# Shaping a nanobody against a DUF1840 protein

The surface this nanobody covers is a patch of strands and adjoining loops on a DUF1840 domain-containing protein from Pseudomonadota. It mixes charged side chains with hydrophobic ones. All structures and binding outcomes here are computed, not measured.

Target: MLVRFDSKVGAFSMFEKDARTMIKLMGHSDTIPGAILGADVEKTLQTFQTSLNEVAKQETQDRSTKSDDEEAEESVSVNRRAYPMLELLKKAAKHTETVMWDFDEKLV

Starting nanobody: QVQLQESGGGLVQAGGSLRLSCAVSGITVSSATNYWYRQAPGKQRELVAIISRSGFALYADSAKGRFTISRDNTKNTVYLQMDNLKPEDTAVYYCNAWYSITDYWGQGTQVTVSS

Co-folded model of the target and the binder:
């Protein structure tokens, strides 16, 4: 299933597995639907950025004991998949705008 | 061509209730994210409540437990039920629809809560 993240400053969608990872990195329970009020977005952005950096460090450390081909791809993929969320949180923090998420209704 | 018109404001005693209505035309109300904001004299406009396209409701701390946002798709109308009103709820209340990357605003309705 797709999850849509929506705000007055932008929107994007991602697969549910990745969306739940993003929500956890924000320091929020991974409930869907959910939201971060505009007043809380700056703190959430700081949490998200810190969490993302820690995930990247753990993936690099673990890679030193694993094969290069698959685990490196997963670490890079998490950072790449997080980019739309990071940009949305930055814009929402700047404008004090609420960010919401829910399942996308496009699947039949 | 999208238009929003608020109604249901007025004067009410503290502890009383009001229901605000926002009649929407030009779009289907459920295709937008709908907001209620308020602005008291000398203060900045503040968020009160949101209802998402799927019907998920979110409230500012000042409104939690007292206010309920809802939507009637057959009347194409957004509501704000306000219970246990306090003098600090006195403000002009605005409905907003966020649709297709554009804000649409109503003209506002005055709510005055007397002690």
């Amino acid at each position: 299933m797709l999850v849509r993240f929506d705000s007055k400053v932008g929107a994007f969608s991602m697969f549910e597995k990745d969306a739940r990872t993003m929500i956890k990195l924000m320091g929020h329970s991974d409930t869907i639907p959910g939201a971060i009020l505009g007043a809380d977005v700056e703190k959430t952005l700081q949490t998200f950025q810190t969490s993302l950096n820690e995930v990247a460090k753990q993936e690099t450390q673990d890679r030193s004991t694993k094969s290069d081909d698959e685990e490196a791809e997963e670490s890079v993929s998490v950072n790449r998949r997080a980019y739309p969320m990071l940009e949305l949180l930055k814009k929402a923090a700047k404008h004090t705008e609420t960010v919401m998420w829910d399942f996308d209704e496009k699947l039949v | 061509q999208v238009q929003l018109q608020e109604s249901g404001g007025g004067l009410v005693q503290a502890g009383g209730s009001l229901r605000l209505s926002c009649a929407v035309s030009g779009i289907t109300v459920s295709s937008a994210t709908n907001y209620w904001y308020r602005q008291a004299p000398g203060k900045q406009r503040e968020l009160v409540a949101i209802i998402s396209r799927s019907g998920f409701a979110l409230y500012a701390d000042s409104a939690k437990g007292r206010f309920t946002i809802s939507r009637d798709n057959t009347k194409n109308t957004v509501y704000l039920q306000m219970d246990n009103l306090k003098p600090e709820d006195t403000a002009v209340y605005y409905c907003n629809a966020w649709y297709s990357i554009t804000d649409y605003w109503g003209q506002g309705t005055q709510v005055t809560v007397s002690s």

Numbering runs sequentially along each chain, without an antibody scheme. Every change is in the binder, and each variant is compared with the working design, the best one so far.

## I50L + R53S + S54Y

What happens when CDR2 is reworked? Binder Ile50 rests against target Thr98 and Met100. Its Arg53 forms a salt bridge with target Asp6, close to the like-charged Arg4, and its Ser54 hydrogen-bonds to target Asp102.

Result: The variant ranks far worse, with no reliably modelled complex. Losing the salt bridge may contribute, but the changes cannot be separated.

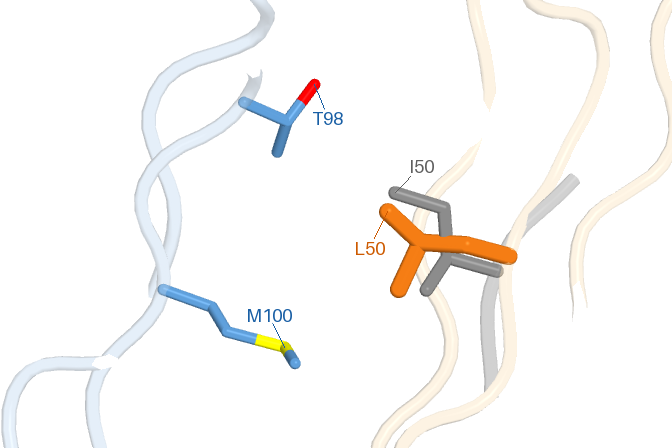
I50L beside target Thr98 and Met100, with the old side chain gray, the new one orange and target residues blue. Each close-up shows one of several predicted models, with close polar atoms joined by dashes; a bond that most other predictions lack is treated as absent in the text.

## I50T

How does threonine compare with Ile50 against target Thr98 and Met100?

Result: Predicted binding is sharply reduced, and the binder's placement becomes uncertain. Threonine keeps isoleucine's branching but is smaller and polar, so it probably covers the methionine less well.

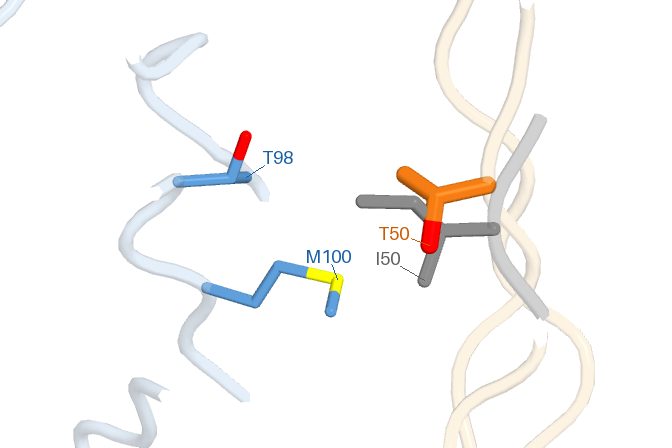
I50T with target Thr98 and Met100.

## I50L + S54G + N96Q

What about modest changes across CDR2 and CDR3? Ile50 touches target Thr98 and Met100, while Ser54 and Asn96 hydrogen-bond to target Asp102 and Lys8, respectively.

Result: Together they are predicted to impair binding severely, leaving no dependable pose. Leucine moves a branch, glycine removes a hydroxyl and glutamine extends an amide's reach. Any of these could matter.

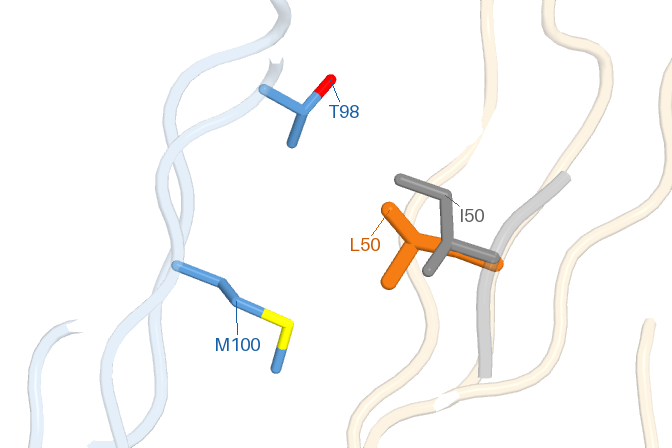
I50L near target Thr98 and Met100.

## Y35T

In CDR1, Tyr35 lies against target Lys8. What does threonine do here?

Result: This variant ranks far worse and cannot be placed with confidence. An aromatic ring offers a broad face to lysine's long hydrocarbon stem, which threonine is probably too short to match.

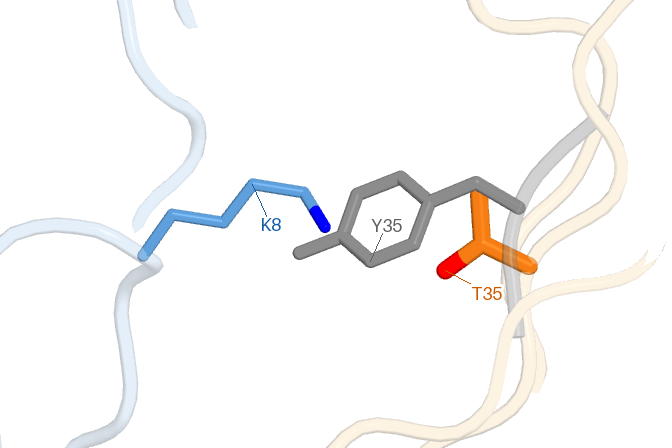
Y35T beside target Lys8.

## N34I

Asn34, also in CDR1, makes no consistent contact with the target. What follows from making it isoleucine?

Result: Predicted binding is improved, and N34I enters the working design. Ile34 also stays off the target, but neighbouring Thr33 now meets target Met100. The effect may be indirect, with the branched side chain favoring a different local backbone shape.

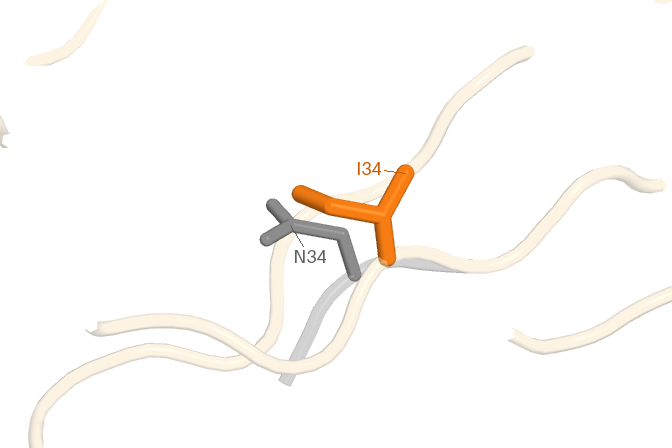
N34I, with no target residue near enough to draw.

## D103Q

Asp103 in the binder's CDR3 forms a salt bridge with target Lys8. How does neutral glutamine fare?

Result: Predicted binding falls steeply, and no trustworthy complex emerges. Glutamine can hydrogen-bond but cannot offset lysine's positive charge, which suggests that the ion pair matters.

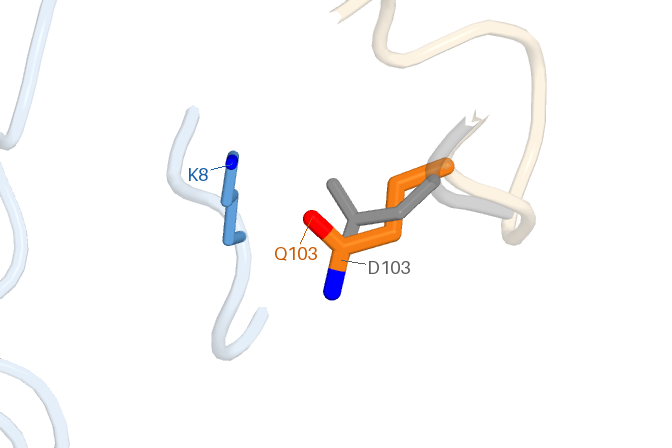
D103Q and target Lys8, with the variant overlaid on the working design's pose.

## N96K

What does lysine do in place of Asn96, which hydrogen-bonds to target Lys8?

Result: The change is predicted to impair binding greatly, leaving the pose unresolved. It likely swaps a compact hydrogen-bond acceptor for a long side chain that repels the target's lysine.

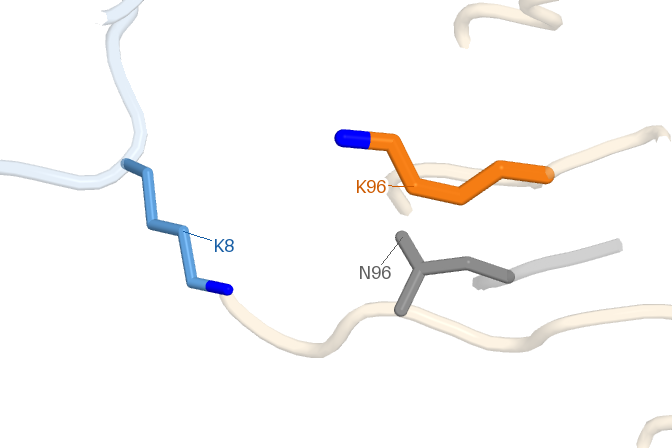
N96K next to target Lys8.

## F56L

Phe56 in CDR2 sits against target Pro33 and Gly34. How does leucine compare?

Result: Predicted binding is essentially unchanged, so Phe56 stays. Leu56 touches the same residues, suggesting that this spot takes a hydrophobic side chain with or without a ring.

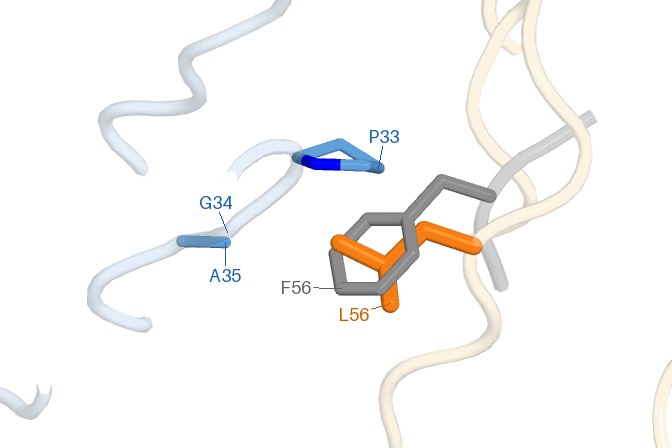
F56L with target Pro33, Gly34 and Ala35.

## I50T with Ile34 in place

Ile50 still contacts target Thr98 and Met100. What does threonine do in the current working design?

Result: Again it ranks far worse, without a credible pose. Seeing this in both backgrounds strengthens the inference that the site needs a larger nonpolar side chain.

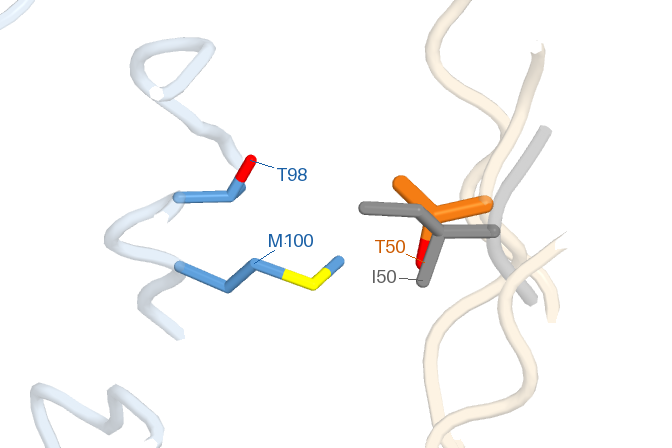
I50T alongside target Thr98 and Met100.

## Y35W + F56N + L58I

What if a ring is enlarged, another is replaced by an amide and a branch is moved? Tyr35 meets target Lys8, Phe56 meets target Pro33 and Gly34, and Leu58 in CDR2 meets target Ala35, Leu37 and Met100.

Result: Predicted binding is greatly reduced, and the docking is unreliable. Tryptophan might crowd the lysine, or asparagine might suit its nonpolar neighbours poorly, but no change is isolated.

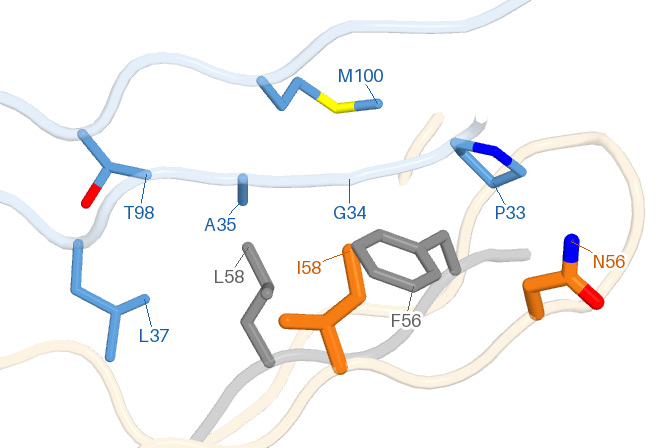
L58I and F56N with target Pro33, Gly34, Ala35, Leu37, Thr98 and Met100.

## A57L

Ala57 in CDR2 has no lasting contact with the target. What does a larger side chain do?

Result: The variant ranks worse and is set aside. Leu57 makes no regular contact either, while binder Trp98 gains a hydrogen bond to target Asp6. These contacts do not explain the decline.

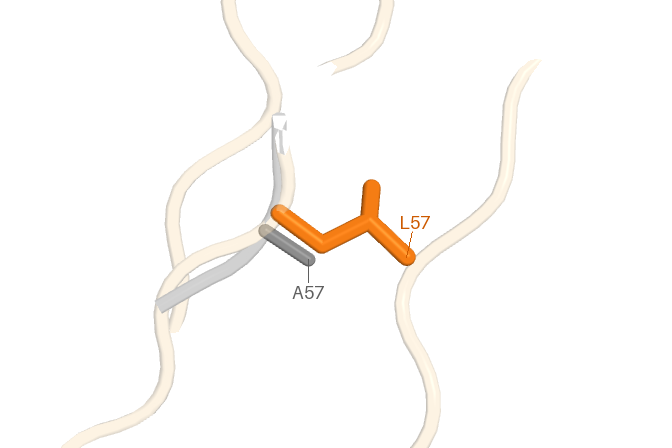
A57L, with no target residue within drawing range.

## F56W

How does tryptophan fare where Phe56 meets target Pro33 and Gly34?

Result: It is predicted to impair binding heavily, and the binder has no well-defined position. Since leucine is tolerated, the double ring may simply be too bulky.

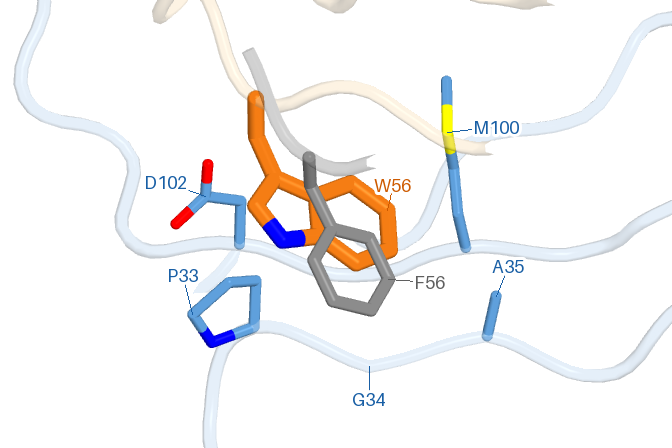
F56W among target Pro33, Gly34, Ala35, Met100 and Asp102.

## L58V

Leu58 reaches target Ala35, Leu37 and Met100. What happens when it is shortened to valine?

Result: The variant ranks better and becomes the working design. Val58 keeps Ala35 and Leu37, though both it and binder Thr33 lose touch with target Met100. Lost contacts do not explain a gain, but the compact side chain may fit this hydrophobic patch more comfortably.

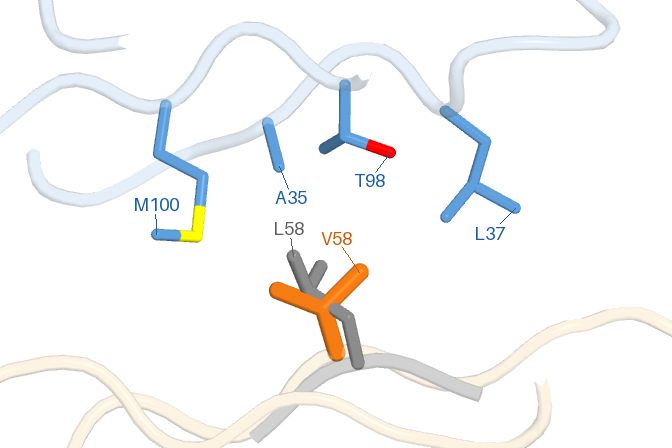
L58V with target Ala35, Leu37, Thr98 and Met100.

## T33I + S54K + I101D

What comes of a change in each CDR? Thr33 only grazes target Met100, Ser54 hydrogen-bonds to target Asp102, and Ile101 has no persistent target contact.

Result: The combination is predicted to improve binding, and all three changes are carried forward. Ile33 nestles against target Asp6 and Met100. Lys54 forms salt bridges with target Asp102 and Glu105 and hydrogen-bonds to the backbone of target Phe103, while binder Asp101 stays clear. Added hydrophobic contact and complementary charge are both plausible causes, though neither is tested alone.

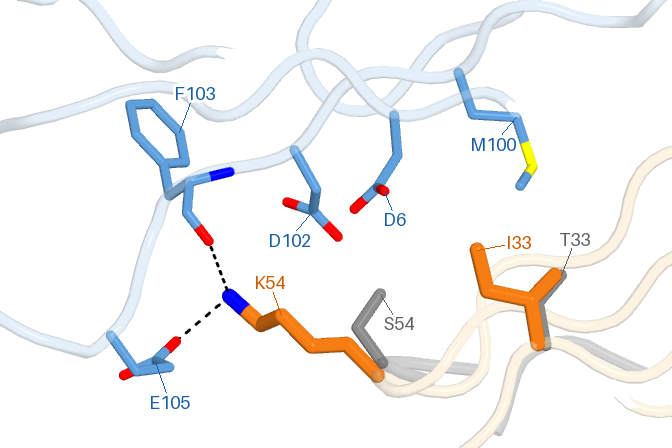
S54K and T33I with target Asp6, Met100, Asp102, Phe103 and Glu105.

## F56Y

What does adding a hydroxyl do to Phe56, still against target Pro33 and Gly34?

Result: Predicted binding holds about level, and phenylalanine is retained. Tyr56 makes the same contacts, so its hydroxyl seems to be accommodated without adding anything.

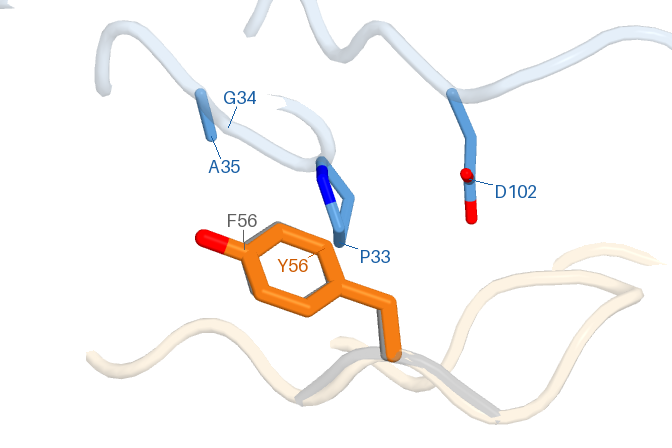
F56Y near target Pro33, Gly34, Ala35 and Asp102.

## Y35F + F56Y + V58L

What if a hydroxyl moves between the rings and leucine returns? Tyr35 contacts target Lys8, and Phe56 contacts target Pro33 and Gly34. In this working design, Val58 touches target Ala35, Leu37 and Met100.

Result: The variant ranks far worse. Both rings keep their partners, but Leu58 misses target Leu37 and binder Ile33 loses target Asp6. F56Y is neutral alone, so suspicion falls on the longer Leu58, the missing Tyr35 hydroxyl or the combination.

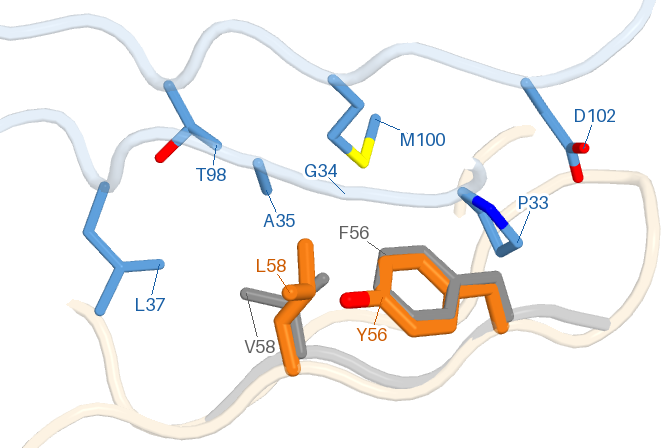
V58L and F56Y with target Pro33, Gly34, Ala35, Leu37, Thr98, Met100 and Asp102.

## I33P + I50M + D103L

How do proline, methionine and leucine fare at these contacts? Ile33 touches target Asp6 and Met100, Ile50 touches target Thr98 and Met100, and Asp103 pairs with target Lys8.

Result: Predicted binding is much reduced, with no convincing pose. Removing the charge echoes D103Q, but a rigid proline or flexible methionine could also contribute.

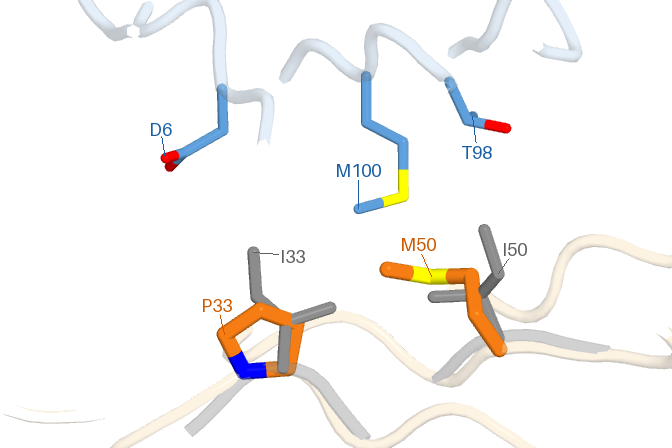
I50M and I33P with target Asp6, Thr98 and Met100, overlaid on the working design's pose.

## The final design

The best design carries T33I + N34I + S54K + L58V + I101D. It ranks far better than the start, and its interface is predicted with confidence.

Final nanobody: QVQLQESGGGLVQAGGSLRLSCAVSGITVSSAIIYWYRQAPGKQRELVAIISRKGFAVYADSAKGRFTISRDNTKNTVYLQMDNLKPEDTAVYYCNAWYSDTDYWGQGTQVTVSS

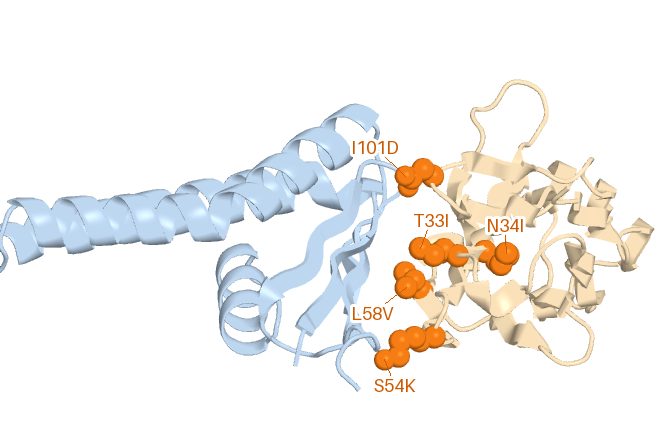
The final complex, with the target pale blue, the binder pale orange and side chains that differ from the start as orange spheres.

## What this target wants

The predictions favor surrounding target Lys8 with aromatic faces from binder Tyr35 and Trp98, hydrogen bonds from Asn96 and framework Tyr37, and a negative charge from Asp103. Threonine at 35, lysine at 96 and glutamine at 103 each sharply reduce predicted binding.

Around target Met100, Ala35 and Leu37, they favor branched hydrophobic side chains: isoleucine rather than threonine at binder position 50, and valine over leucine at 58. Binder position 56, against target Pro33 and Gly34, accepts phenylalanine, leucine or tyrosine, but tryptophan is disfavored.

The target's acidic residues meet positive partners, with binder Arg53 at Asp6 and binder Lys54 at Asp102 and Glu105. Support for Lys54, like that for Ile33 beside target Met100, comes only from a combined change. Away from direct contact, the predictions favor isoleucine at binder position 34 and keeping alanine rather than leucine at 57.